# A nanobody against a DUF3343 domain-containing protein

An arginine on a helix stands out at this site, placing a positive charge among hydrophobic side chains near the edge of a β-strand. The target is a DUF3343 domain-containing protein from Eubacteriales. All structures and binding effects here come from computation rather than measurement.

Target sequence: MKTQFITGSITYAIRGRDLLRKHGFKARMEKTPNHLDRVGCGYSIIVEGDADKAEEVLRNARVKILGKIKLN

Starting nanobody: EVQLVESGGGVVQPGGSLRLSCAASGFTLSDNNNYWYRQAAGIERELIASIPRSGSTHYVKSVKGRFTISRDNSENTMYLQMNSLRAEDTGLYYCATLIYDRERGLWDLHWGQGTLVTVSS

Predicted structure:
Amino acid sequence: MKTQFITGSITYAIRGRDLLRKHGFKARMEKTPNHLDRVGCGYSIIVEGDADKAEEVLRNARVKILGKIKLN
Amino acid sequence: EVQLVESGGGVVQPGGSLRLSCAASGFTLSDNNNYWYRQAAGIERELIASIPRSGSTHYVKSVKGRFTISRDNSENTMYLQMNSLRAEDTGLYYCATLIYDRERGLWDLHWGQGTLVTVSS
């Protein structure tokens, strides 16, 4: 399962990616596409694995997430 | 409860047309950004068209000029008109809406169940 977490800044994307990797997720960054602009023009974290667990990890560490899109 | 229900999928020959519908309940489509995605076998869902709250539509390159997204606010329904269909357009078509979740403090993309489009001769 692949999930896109939208952040408001590159700083949150880097921290979130590194945190998720420490918790055993495969995670990478990419620039957020413009057509999802309701949630901001920033960077996204693309995560493979359980989306709800990944969201909980990010929330518990206070990594700000503006949006969540399950891709499959 | 937020619900999205797609309809209008079917089997069509190359060059043909289909019109998909997405009926929404539990929320107002025109207050939110709305999307059509598709999924071919063995790949992840891909965005193909969007109609934000403003109504300014966007299309990916592979469908631009052939597909038209629209919204009927009085019926709380959005549509995808698909013309000049090709075999590579075959797949499950999903409508989706980005809805704010106040409890979690984030925008969450909600999905319908999908409607199958098959383009074959």

Numbering runs sequentially along each chain, with no antibody scheme. The arginine is target R38. In the starting model, the binder's CDR3 and framework form hydrogen bonds along the target backbone from L66 to L71, while CDR1 and CDR2 face target H35, L36 and R38.

## The surface around target R38

Trial 1 makes W107L in CDR3, where the tryptophan rests against target R38 and V39 and pairs its backbone with L66 and K68. The change is predicted to be very harmful. No reliable binding pose emerges, suggesting that leucine is too small to replace the broad ring.

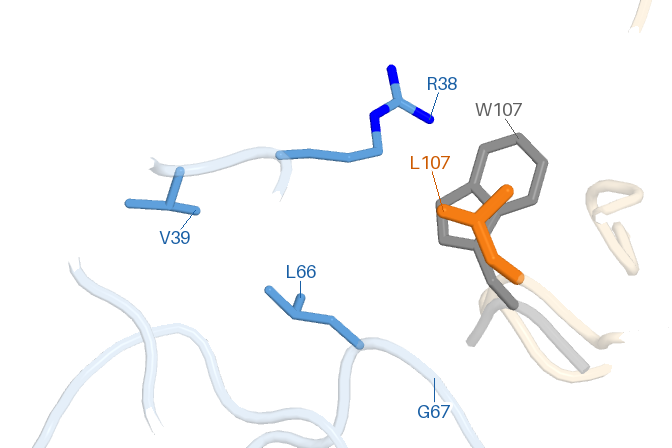
W107L beside target R38, V39 and L66, with the old side chain gray, the new one orange and target residues blue. In every panel, a dashed line is a polar contact in that particular model; the description keeps to bonds found in a majority of the models.

Trial 2 tests R53S, replacing a CDR2 arginine whose positive charge lies near that of target R38. The predicted effect is neutral. Serine hydrogen-bonds to R38 and binder W111 meets target K70, but binder L98 loses R38, so gains and losses may cancel.

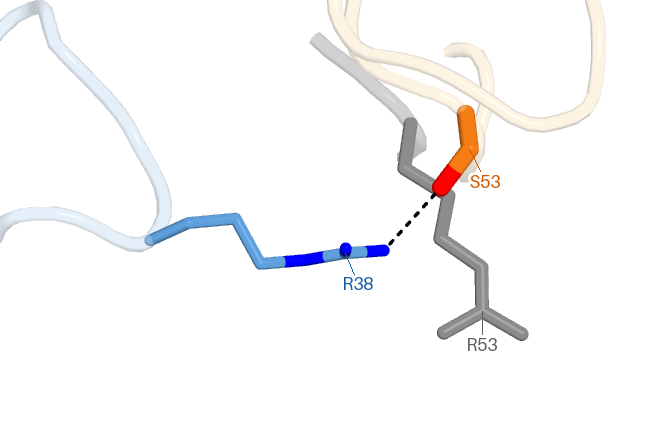
R53S beside target R38.

In trial 3, Y35N replaces a CDR1 tyrosine lying against target L36. The change is predicted to be harmless, with no gain. Asparagine only grazes target H35, and binder L98 again loses R38. The ring's contact with L36 appears dispensable.

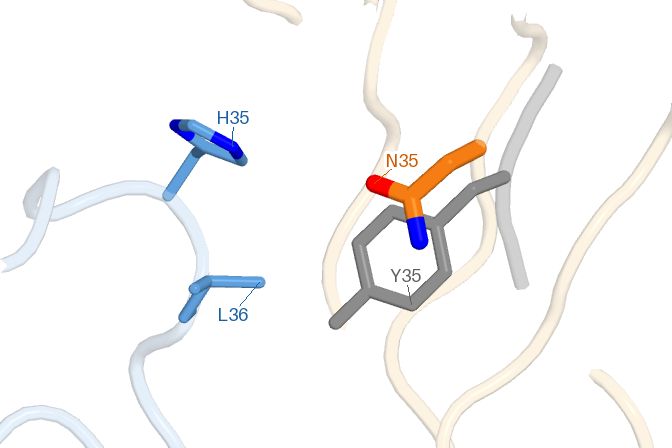
Y35N with target H35 and L36.

## CDR3 along the target strand

Trial 4 introduces G105D at a glycine that just brushes target I65. Predicted binding is essentially unchanged, and the starting design remains the current lead. Aspartate forms a salt bridge with target K64, perhaps too exposed to water to add much, while binder L98 loses target R38.

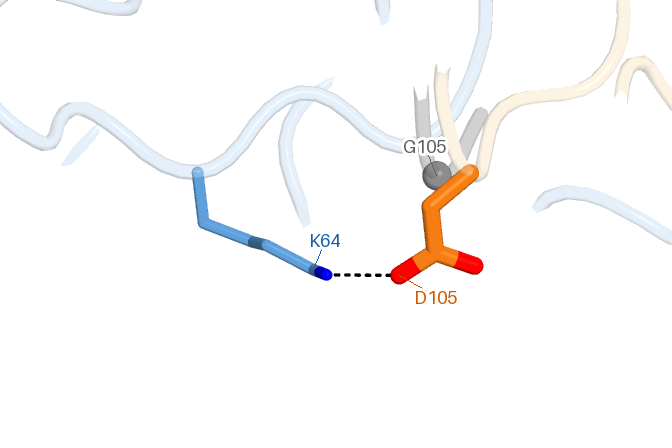
G105D with target K64.

Trial 5 makes D108E, lengthening an acidic side chain in marginal contact with target K68. The variant is far superior by the score and becomes the current lead. Glutamate still hardly touches K68. Elsewhere, binder Y35 leaves target L36 to hydrogen-bond with the backbone of target H35, binder Y37 also bonds to H35, and binder L98 loses target R38. A longer reach toward the lysine's charge may help, but the local contacts do not explain so large a gain.

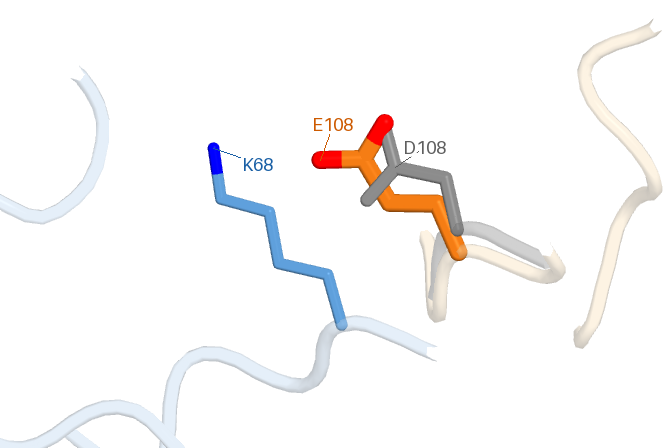
D108E beside target K68.

Trial 6 combines L106R+E108Y. The leucine sits against target I65 and L66, and the glutamate skims K68. The predicted effect is strongly negative. The binder can no longer be placed with confidence. Losing hydrophobic packing and raising the net charge near basic target residues could both contribute, and the two changes cannot be separated.

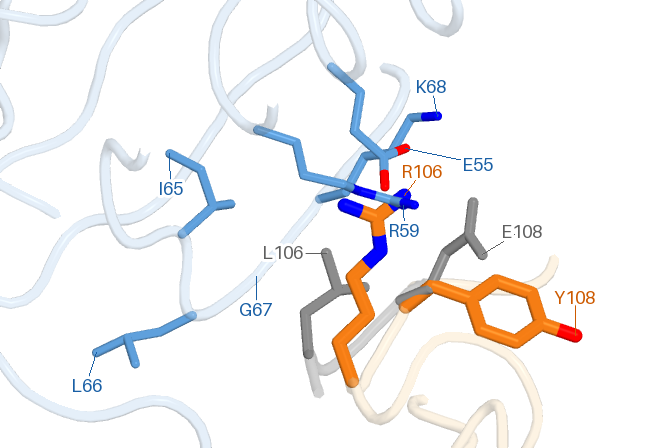
L106R+E108Y laid onto the earlier design's pose, with target R59, I65, L66 and K68.

Trial 7 tests R104Q. This arginine forms a salt bridge with target E55 and leans on R59, close to the positive charges of both R59 and K68. The change is predicted to weaken binding. Glutamine hydrogen-bonds to K68 and, through its backbone, to R59, while binder L106 also reaches K68. These contacts apparently do not repay the lost salt bridge.

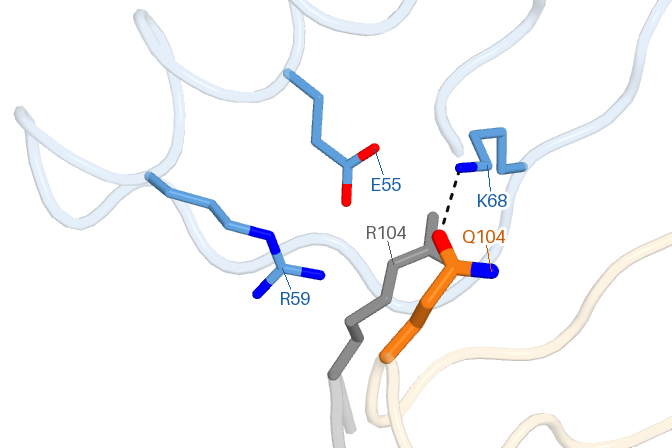
R104Q among target E55, R59 and K68.

In trial 8, L106Y+W107P replaces the leucine against target I65 and L66 and the tryptophan against R38 and V39. The pair is far inferior by the score, and no dependable pose is found. Proline lacks both the aromatic ring and the backbone NH used in strand pairing, making it a likely cause, though the tyrosine may share the blame.

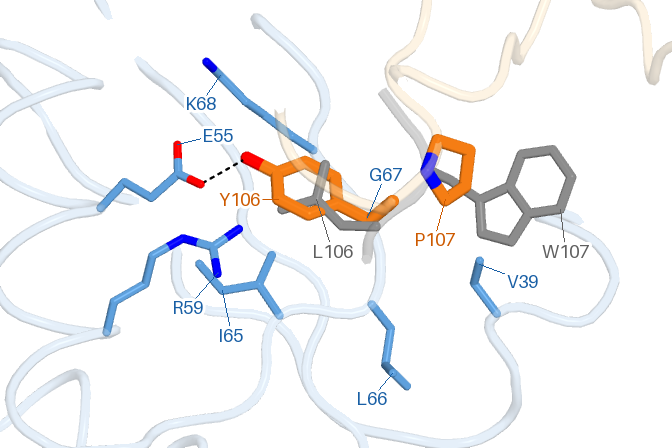
L106Y+W107P with target V39, I65, L66 and K68.

Trial 9 makes R104Y at the arginine paired with target E55. Binding is predicted to weaken greatly. Tyrosine lies against target R59 and makes a backbone hydrogen bond to it, and binder E108 gains a salt bridge with target K68. Loss of the E55 pairing is again a plausible cost, although the contacts leave unclear why tyrosine fares worse than glutamine.

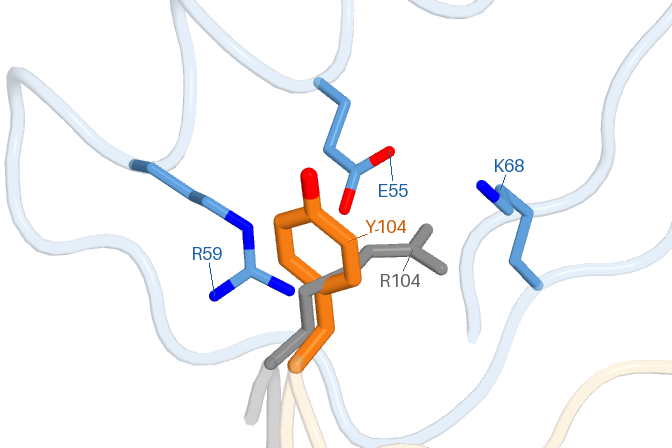
R104Y among target E55, R59 and K68.

Trial 10 removes two negative charges with D31N+E108A, at residues that lightly touch target R38 and K68, respectively. Together they are predicted to be very harmful. Binder N31 holds no steady contact, A108 still grazes target K68, and L106 now packs against that lysine. Reduced attraction to a basic surface may be responsible, but neither change is isolated.

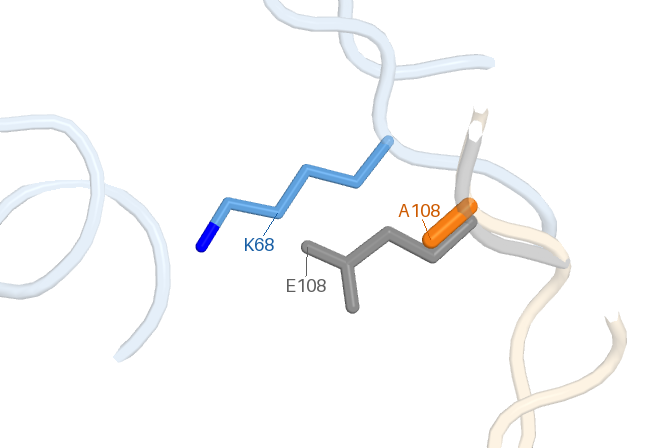
E108A beside target K68.

## CDR1, CDR2 and the target's H35–R38 stretch

Trial 11 returns to R53S, now alongside binder E108, again removing the positive charge near target R38. The variant is level with the current lead by the score. Serine bonds to R38, binder E108 packs against target K68, and binder Y35 returns to target L36. Both tyrosine hydrogen bonds to target H35 disappear, possibly offsetting those gains.

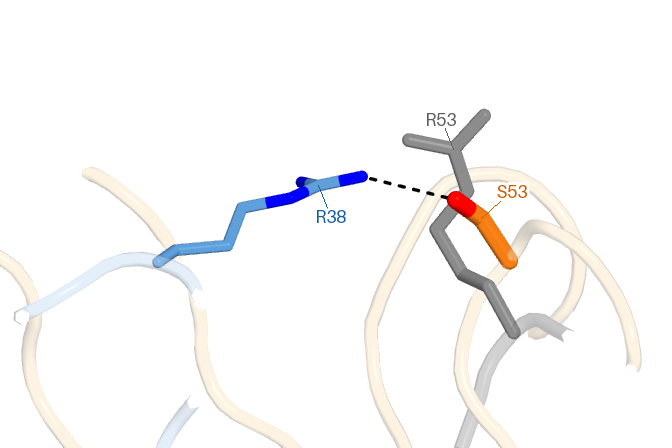
R53S with target R38.

Trial 12 pairs N33D+L109M. The CDR1 asparagine only brushes target R38, while the CDR3 leucine rests on target I69 and shares a backbone hydrogen bond with K68. The pair is predicted to strengthen binding and joins D108E in the current lead. Aspartate packs against R38 and forms a salt bridge with it, methionine preserves the leucine's contacts, and binder E44 meets target L71. The new charge pair is an appealing explanation, but methionine may also contribute.

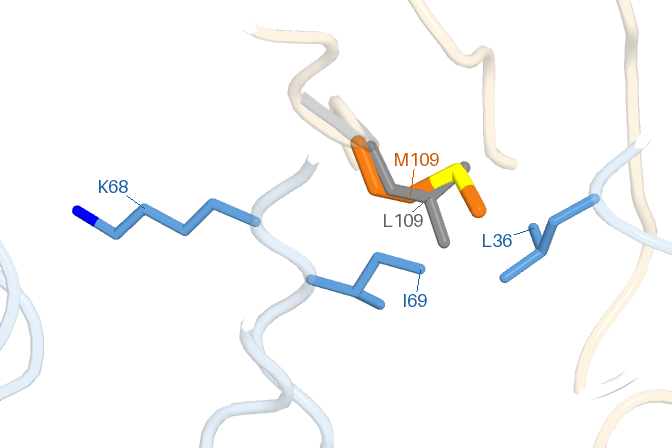
L109M with target L36, K68 and I69.

Trial 13 makes Y35L, at a tyrosine that now lies against target H35 and bonds to its backbone. The predicted effect is neutral. Leucine settles on target L36, and binder Y37 loses its bond to H35. Binder D33 gives up its salt bridge for contacts with target L36 and the D37 backbone. This loop seems to accept alternative arrangements.

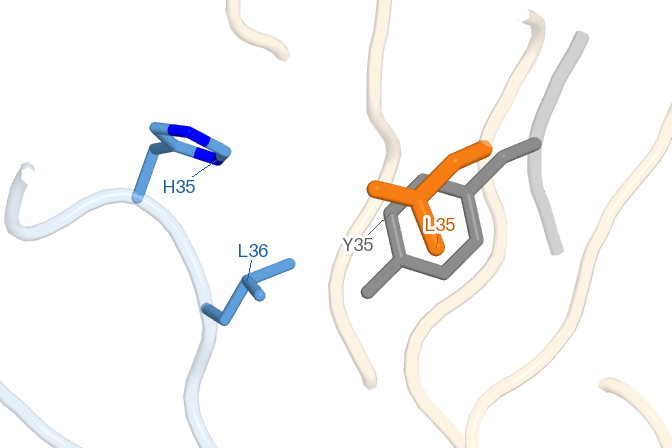
Y35L with target H35 and L36.

In trial 14, N32Y alters a CDR1 residue with no consistent target contact. The change is predicted to be harmless and is not kept. Tyrosine finds no steady partner either, which probably explains the tolerance.

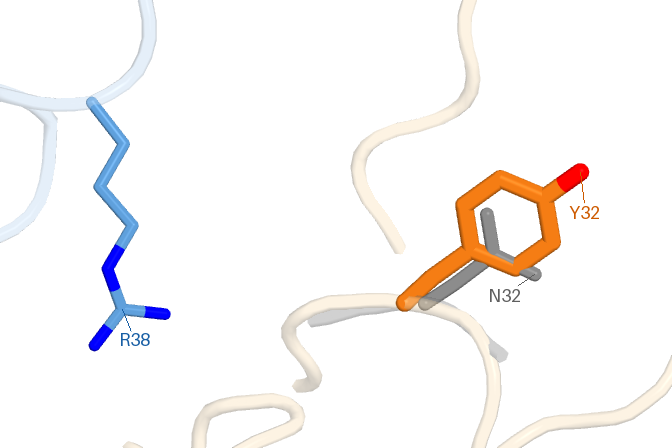
N32Y shown with target R38.

## Where CDR3 and CDR1 meet the target helices

Trial 15 tests L98I, at a CDR3 leucine in faint contact with target L36 and V39. Predicted binding stays about the same, so leucine remains. Isoleucine fits against target V39 and I69, but packing is lost between binder D33 and target R38 and between binder L106 and target I65. The different branching seems merely to redistribute contact.

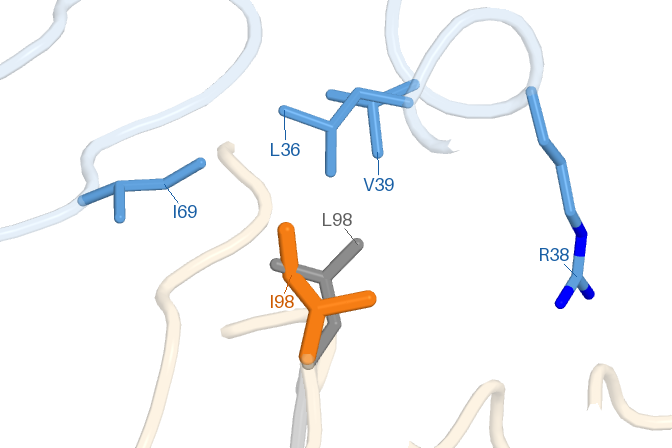
L98I among target L36, R38, V39 and I69.

Trial 16 combines R104Y+W107S, replacing the partner of target E55 and the ring against R38 and V39. The predicted effect is strongly negative. Tyrosine touches and hydrogen-bonds to E55, while serine keeps the backbone bonds to target L66 and K68 without the ring's packing. Binder D33 also shifts from target R38 to D37. Strand pairing alone appears insufficient, though R104Y was already costly by itself, leaving serine's share uncertain.

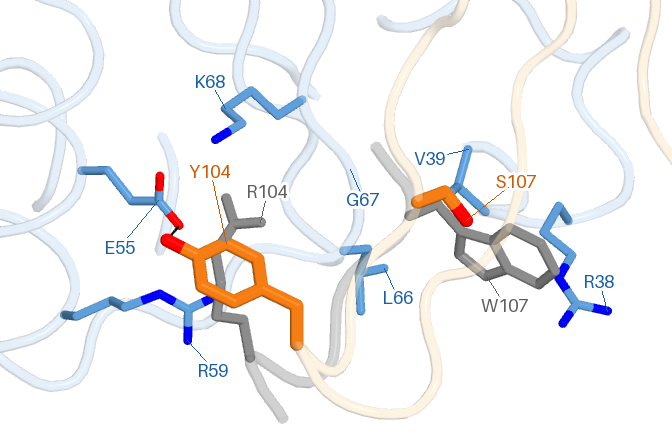
R104Y+W107S with target R38, V39, E55, L66 and K68.

Trial 17 makes R104N+E108D, shortening the residue paired with target E55 and the one skimming K68. The variant is inferior by the score. Asparagine makes only a backbone hydrogen bond to target R59, and aspartate stays at the fringe of K68. At target H35, binder H58 gains a hydrogen bond as Y37 loses one. Both changes probably cost something, since one removes the salt bridge and the other reverses trial 5.

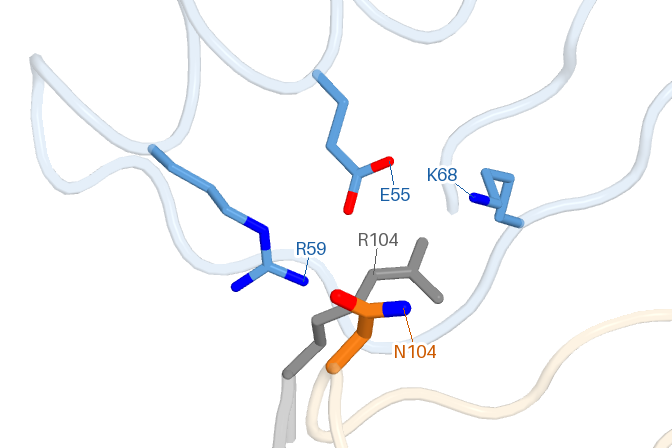
R104N among target E55, R59 and K68.

Trial 18 tests D33N+E108D, at the aspartate paired with target R38 and the glutamate near K68. This combination is predicted to weaken binding. Asparagine bonds to the backbone of target D37 instead, binder D108 hardly touches K68, and binder Y35 and Y37 lose their bonds to target H35. Reversing trial 5 could account for the decline by itself, so the value of the R38 salt bridge remains unsettled.

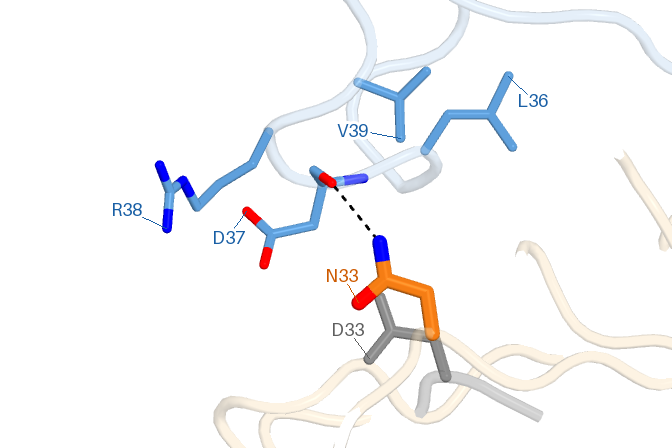
D33N with target L36, D37, R38 and V39.

## The interface as a whole

The best design overall is that of trial 12, carrying D108E and N33D+L109M. It is far superior to the start by the score, and its interface is predicted with moderate confidence.

Final nanobody: EVQLVESGGGVVQPGGSLRLSCAASGFTLSDNDNYWYRQAAGIERELIASIPRSGSTHYVKSVKGRFTISRDNSENTMYLQMNSLRAEDTGLYYCATLIYDRERGLWEMHWGQGTLVTVSS

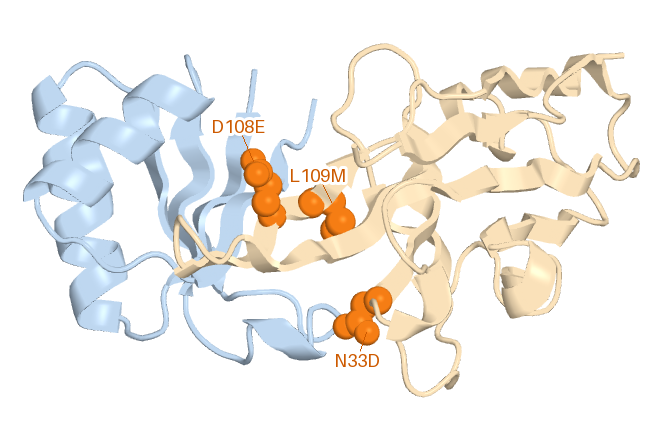
The final complex, with the target pale blue, the binder pale orange and the side chains changed by N33D, D108E and L109M as orange spheres.

The predictions favor a binder that pairs its backbone with the target strand through positions 107 and 109, supported by framework R45 and W111. Along this strip they favor hydrophobic side chains: tryptophan at 107 against target R38 and V39, leucine at 106 against I65 and L66, and methionine or leucine at 109 against I69. Of these three, only the tryptophan is tested alone.

Around that core, the predictions favor arginine at binder 104 facing target E55, and glutamate over aspartate at binder 108 near target K68. Aspartate at binder 33, facing target R38, is favored in combination with M109. Binder positions 32, 35, 53, 98 and 105 tolerate the changes tried, without clear gain. The changes to avoid are shrinking the tryptophan, neutralizing position 104, and shortening or, on less direct evidence, removing the acidic side chain at 108.